Designing a minibinder for a charged face of ribosome-recycling factor

A surface crowded with charged side chains poses an awkward chemical problem. Water already suits those groups well, so a binder has to offer something in return for every one it covers. Our site, on the ribosome-recycling factor of a Planctomycetota bacterium, is such a surface: helices bearing acids and bases, with a few nonpolar side chains between them.

The target sequence: MPYDDIYLDASDRMDKAVQHLRDQYRTVRSSRATPGLIENVRVDYYGAPTPLKQIAGIGAPDPQLLVIKPYDPNAVEAIQKAIQASSLGLTPAVDGRIIRVVVPPLSEERRRQIAAQLRHMAEEAKVAIRNVRRDALKAAEQEKKDGILTEDEFFRLKDDVQELTDEHEASVETALKQKTDEIMEV

The starting 65-residue minibinder: MEEILEAFEDLLREFARYAERMAEKFQEKRENGQEFDEDEYEDFYFKMKSFFRRFLYLLRRLRRQ

In silico complex, binder last:
Amino acid sequence: MPYDDIYLDASDRMDKAVQHLRDQYRTVRSSRATPGLIENVRVDYYGAPTPLKQIAGIGAPDPQLLVIKPYDPNAVEAIQKAIQASSLGLTPAVDGRIIRVVVPPLSEERRRQIAAQLRHMAEEAKVAIRNVRRDALKAAEQEKKDGILTEDEFFRLKDDVQELTDEHEASVETALKQKTDEIMEV
Amino acid sequence: MEEILEAFEDLLREFARYAERMAEKFQEKRENGQEFDEDEYEDFYFKMKSFFRRFLYLLRRLRRQ
């Protein structure tokens, strides 16, 4: 990536840290049935790994049930197999051309364990964001020494990078709150 | 000045590629009778915020703020 700009490089790296956390949270089982629980499961569709949402309609008619309606009836077995092979601990049941998945409720103890796991992942993301800030400030200080940045430009960049950091840490906290609320929902 | 304009061009090209991918996603959803879910809307919102932030930064740089 040809980012020579300190701010733009920091923005890109911080964006990636937040996206990584969001991807991690998508793999964490929620307490109720939502299409998000299984939609990114990779299905072997005619030899190509394909996200489930691209080859099936996914509904949650009640809090403990997912219903999967493949657009192609020939995909039923592949979808069943992919869900069974996932780390989600779900047992699909084929009912004609649809696949039904019972999502049992999480115990209070398990919910607390998952919430602690979510907090740990969020802390790792914040560390990554702060490391990006550190690298950006180090580069900015070097450019000041080299005469590329004036004193005023340096302090403005420092403020801009701090604002970037605050925004990305806020995004981490938002993701944590949203996923924790999803897990704790009764 | 030239470095800022190059960065602006690069960001515009990145945005154009993203917009094309989103247009393809909209077409796929329409053809398959699918709807966007919460995760897809969150991804779009996150990406758009990133583009806006970077565009505004570069505009400020061009005004020598």

Every structure and outcome here comes from a computer model, with nothing measured at the bench. The binder has two helices and meets the target mainly through the second. A script chooses the mutations, all in the binder, and each design is compared with the best so far, the incumbent.

Binder E42 only grazes target R22 and Q178. Would E42R leave it binding any differently from the incumbent?

Prediction: yes, far more weakly. The model finds no convincing way to dock it. A long, positive side chain beside target R22 probably brings repulsion and crowding, so the starting design stays.

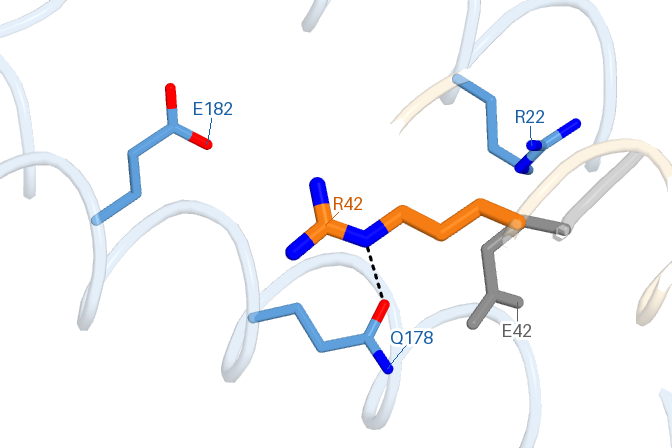
E42R near target R22, Q178 and E182, with the old side chain gray, the new one orange and target residues blue. Here and below, any dashes link polar atoms that lie close in one sampled model; the description keeps to bonds found in a majority of the models.

Binder D39 forms a salt bridge with target R26, binder S50 hydrogen-bonds to target D15, and binder Q65 has no lasting contact. Following D39W+S50G+Q65A, how does binding compare?

Prediction: it is much worse, with no reliable pose. Glycine cannot make the serine's hydrogen bond and tends to loosen a helix, but the blame cannot be assigned among simultaneous mutations.

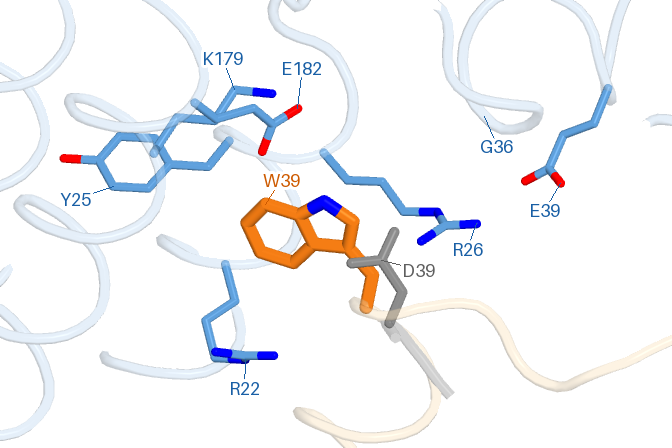
D39W among target residues including R22, Y25, R26, K179 and E182.

Binder D43 pairs with target R22 and R26. True or false: D43M strengthens binding.

Prediction: false; binding weakens sharply, and the model cannot settle on a complex. Methionine is neutral and greasy, which likely leaves those arginines covered without a compensating charge.

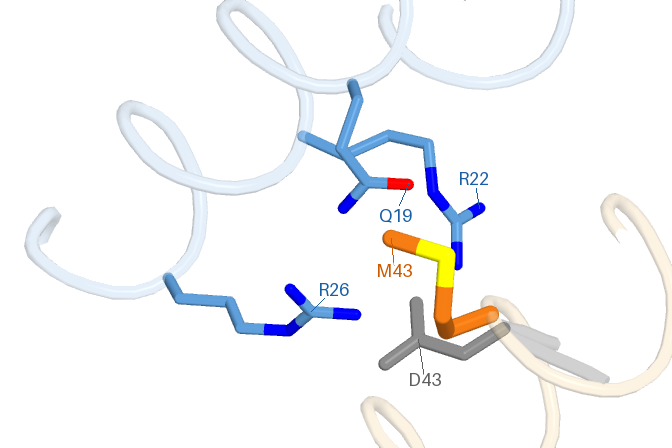
D43M, laid onto the earlier pose, with target Q19, R22 and R26.

Binder Y57 hydrogen-bonds to target D5 and rests against D5, Y7 and L8. Binder E42 is peripheral, and Q34 sits in a loop with no stable partner. How does Q34H+E42Q+Y57L alter recognition of the target?

Prediction: recognition worsens greatly, leaving no trustworthy pose. Losing the broad aromatic ring is a plausible cause, though this design does not isolate it.

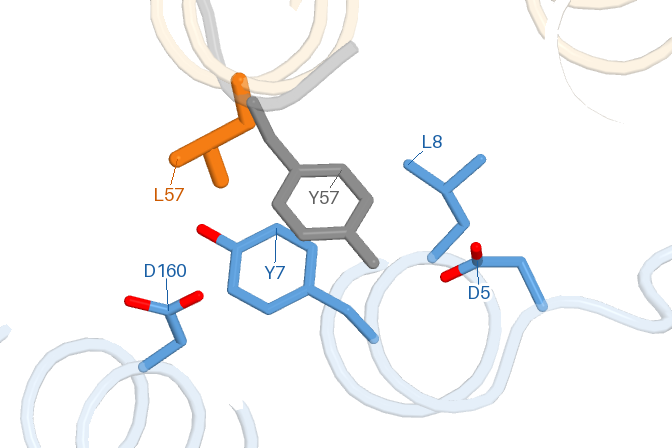
Y57L, laid onto the earlier pose, with target D5, Y7, L8 and D160.

Binder R53 forms salt bridges with target D15 and E167 and lies against L164. Binder D10 and K49 merely brush target P2 and S171, respectively. Would D10Y+K49E+R53L change binding?

Prediction: yes, it becomes far weaker, and docking is uncertain. Together the mutations strip positive charge from beside an acidic patch and add a negative one. R53 looks like the larger loss, but that is an inference from its contacts.

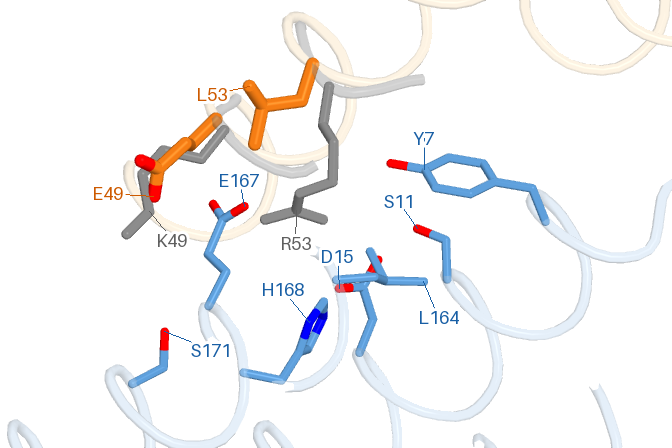
R53L and K49E, laid onto the earlier pose, near target D15, L164, E167, H168 and S171.

Binder R61 makes a salt bridge with target D5. After R61E, how does the design compare with the incumbent?

Prediction: it binds much worse, with no dependable placement. The acidic start of the target chain now faces another acid, presumably turning attraction into repulsion.

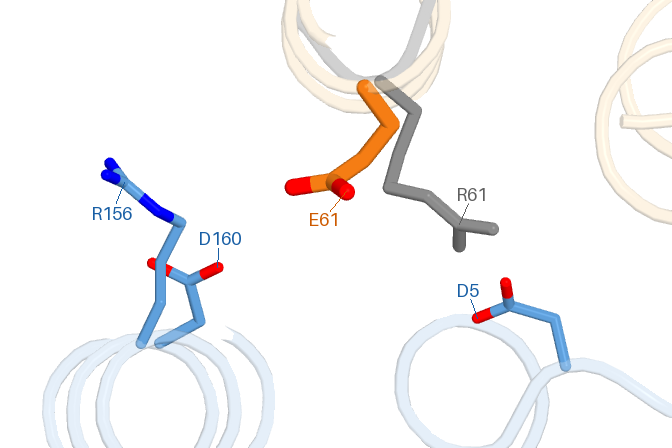
R61E, laid onto the earlier pose, with target D5, R156 and D160.

Binder L58 makes only glancing contact with target L8. True or false: L58A strengthens binding.

Prediction: false; binding falls steeply and no credible pose remains. So light a contact does not explain this. The leucine may support the binder's own fold or hold its neighbours in place.

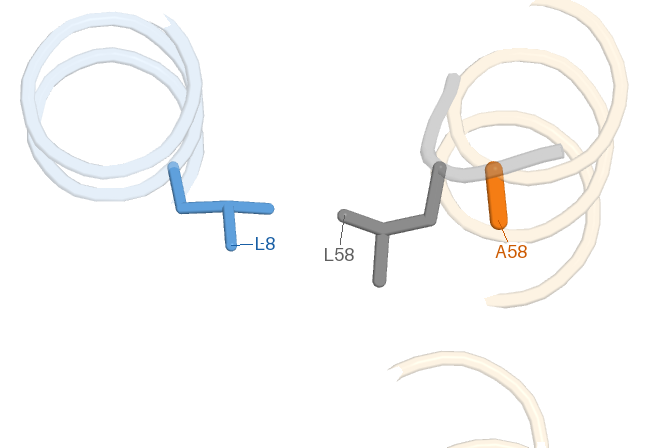
L58A beside target L8.

Binder R60 pairs with target D160. What does R60M do to recognition?

Prediction: recognition worsens, though the complex still forms in the model. The methionine finds no lasting partner, and a new contact between binder E3 and target M1 does not make up the difference. The lost salt bridge is the likely cost. The starting design remains the incumbent.

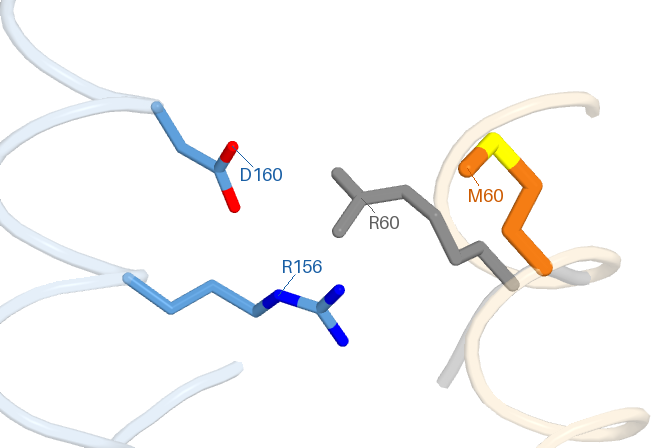
R60M with target R156 and D160.

Back to binder Y57, with its hydrogen bond to target D5 and its packing against D5, Y7 and L8. Would Y57F bind any differently?

Prediction: yes, more strongly. The phenylalanine lies against target Y3, D4, Y7 and L8. Binder R61 now pairs with target D4, and binder E3 reaches target M1. Without a hydroxyl to accommodate, the ring may settle better among the nonpolar parts of these residues. Y57F is carried forward.

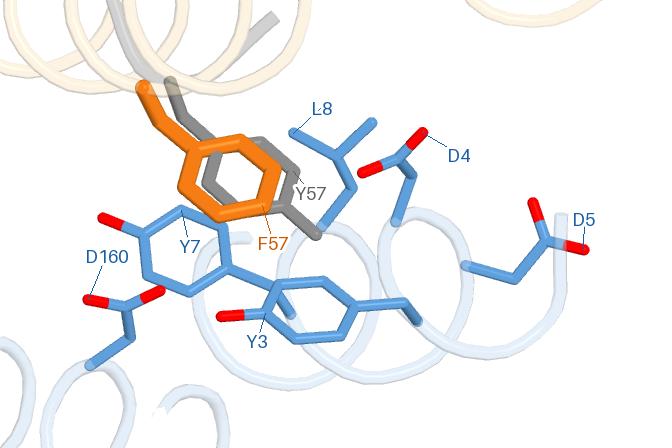
Y57F with target Y3, D4, D5, Y7, L8 and D160.

In this new incumbent, binder R61 leans on target Y3 and D4 and makes a salt bridge with the latter. How does R61F compare?

Prediction: it binds far worse, and the model loses hold of the pose. A ring can offer packing but cannot balance an aspartate. Taken with R61E, this suggests that the position needs its positive charge.

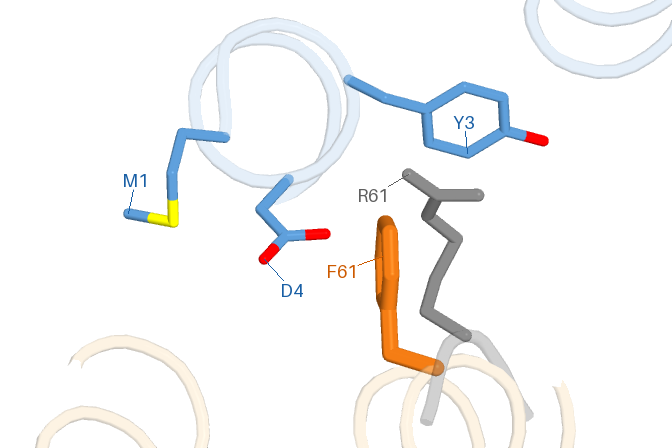
R61F near target M1, Y3 and D4.

Binder F57 nestles against target Y3, D4, Y7 and L8. True or false: F57I strengthens binding.

Prediction: false; binding is much weaker, with no well-defined complex. Being hydrophobic is apparently not enough. Isoleucine is shorter, branched and less comfortable in a helix, and the earlier leucine design is also consistent with a preference for a flat ring.

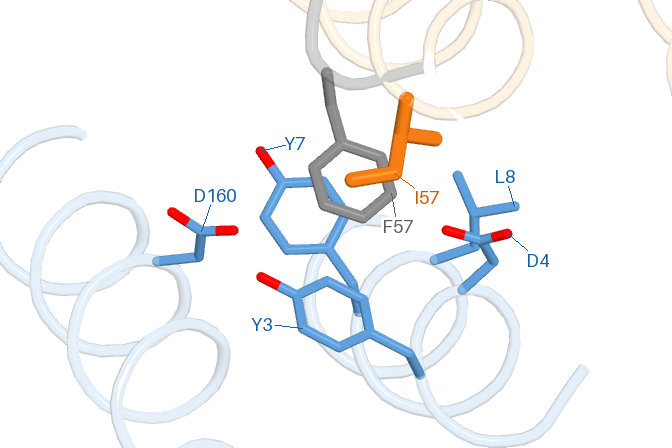
F57I with target Y3, D4, Y7, L8 and D160.

Binder I4 skims target D4. Binder D39 holds target R26 through a salt bridge and a backbone hydrogen bond, while binder D43 pairs with R22 and R26. How does I4V+D39N+D43N alter recognition?

Prediction: recognition worsens. The valine just reaches target M1 and D4. Binder N39 still rests on target R26 and binder N43 skims target Q19 and R22, but their salt bridges are gone. Since asparagine keeps roughly the shape of aspartate, lost charge is the likely explanation, although no one mutation is isolated.

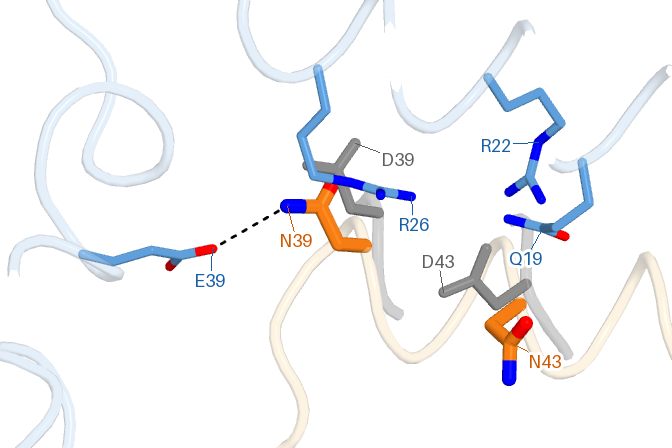
D39N and D43N near target Q19, R22 and R26.

Binder R64 sits close to target R156, another positive charge. Would R64E bind any differently from the incumbent?

Prediction: yes, more strongly. The glutamate forms a salt bridge with R156, so a repulsion has probably become an attraction. Binder R60 also gains a hydrogen bond to target Y3, though it now lies near R156 itself. R64E joins Y57F in the incumbent.

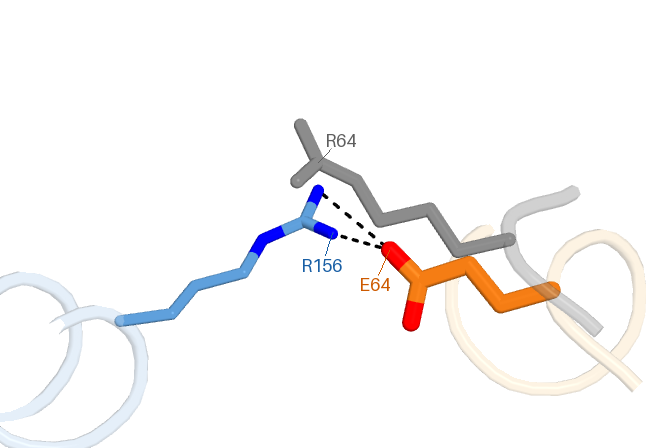
R64E beside target R156.

Binder A7 has no regular partner, binder D39 holds target R26, and binder E42 by now has a salt bridge with target R22. Following A7K+D39W+E42G, how does binding compare?

Prediction: it is better. Binder K7 lies along target D4 and L8 and pairs with D5. Binder W39 spreads across target R22, Y25, Q178 and K179, with a hydrogen bond to E182 and a backbone one to R22. Binder G42 hardly touches R22, while binder D37 picks up target R26 and binder D43 hydrogen-bonds to target Q19.

The glycine may make room for the tryptophan, but credit belongs to the set, and all three are kept. D39W also appeared in a design that fared badly, so a mutation has to be judged with its companions.

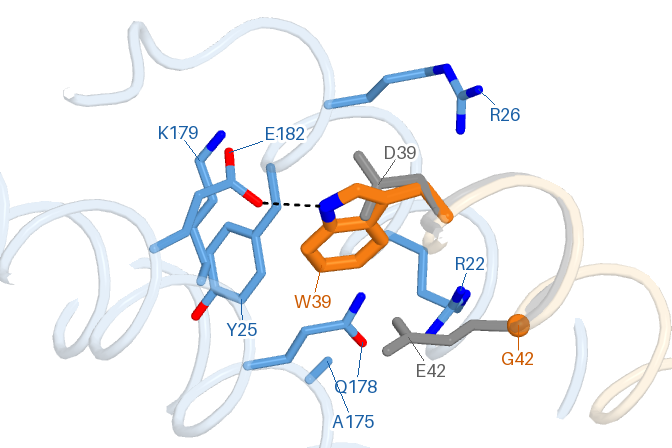
D39W and E42G, with the old binder laid onto the new pose, near target R22, Y25, R26, Q178, K179 and E182.

Binder R54 lies against target L8 and S11. True or false: R54K strengthens binding.

Prediction: false; binding is essentially unchanged. The lysine keeps the L8 contact and trades S11 for a salt bridge with target D12, apparently an even exchange. The incumbent keeps its arginine.

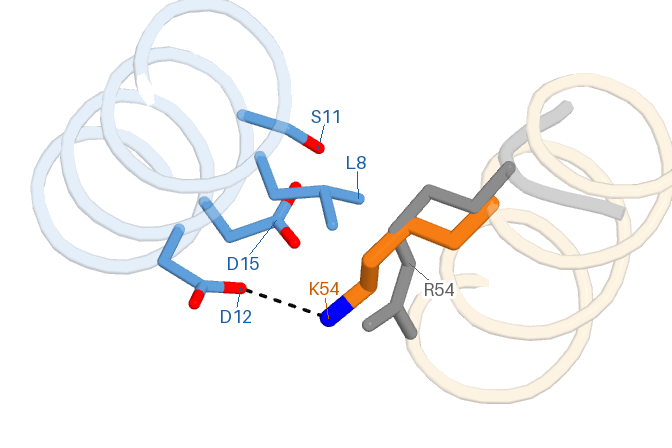
R54K with target L8, S11, D12 and D15.

Binder E28, on the first helix, has no consistent contact with the target. How does E28R alter recognition?

Prediction: recognition stays about the same. The arginine reaches target Y71, outside the main site, but that contact seems to add little and the mutation is dropped.

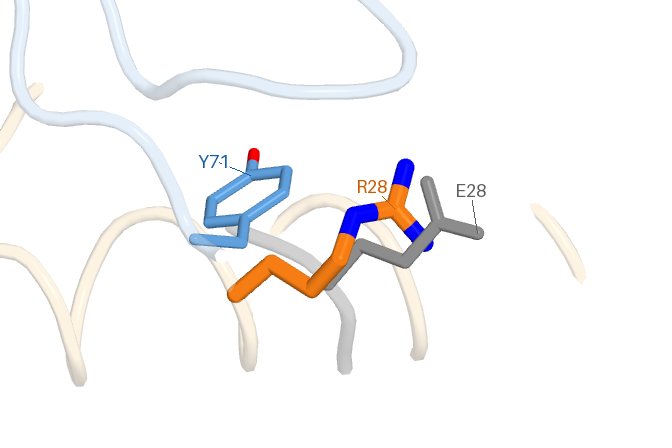
E28R beside target Y71.

Binder A23 likewise has no regular target partner. Would A23R leave binding any different?

Prediction: no, essentially no different. The arginine finds no partner either, probably because it is too far from the target, and the incumbent stands.

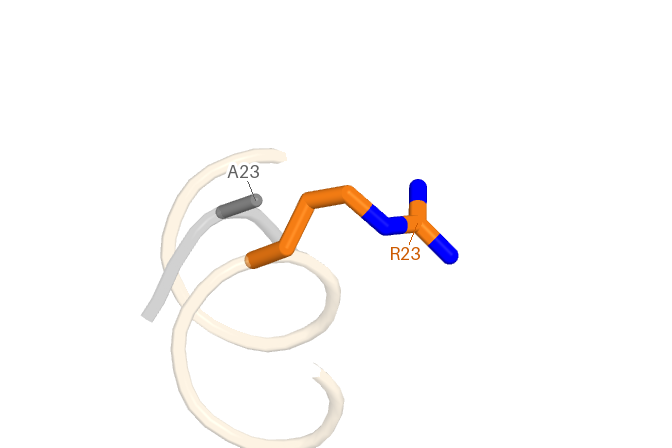
A23R, with no target residue close enough to draw.

The best design overall combines A7K+D39W+E42G+Y57F+R64E. It is predicted to bind far better than the start, and the model is confident of its interface.

Its sequence: MEEILEKFEDLLREFARYAERMAEKFQEKRENGQEFDEWEYGDFYFKMKSFFRRFLFLLRRLREQ

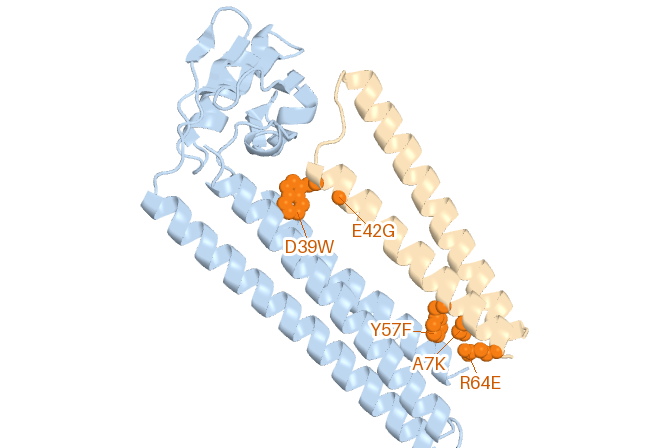
The final complex, with the target pale blue, the binder pale orange and the side chains that differ from the start as orange spheres.

For this target, the predictions favor a helix that matches charge locally and places rings on the nonpolar patches. They favor positive side chains at binder 53, 60 and 61, facing target D15 and E167, D160, and D4 respectively, and acids at binder 43 and 64, facing target R22 and R156. Phenylalanine is the preferred residue tried at binder 57, against target Y3, Y7 and L8. Tryptophan at binder 39 is favored in the company of glycine at 42 and lysine at 7.

Binder F46, against target D15 and V18, and binder S50, hydrogen-bonded to D15, fill the middle of the modelled interface, though neither is tested alone. Binder 54 accepts arginine or lysine. The predictions argue against arginine at binder 42, removing the charge at 43, 60 or 61, replacing the ring at 57 with a branched side chain, and trimming L58 to alanine, however little of the target it appears to touch.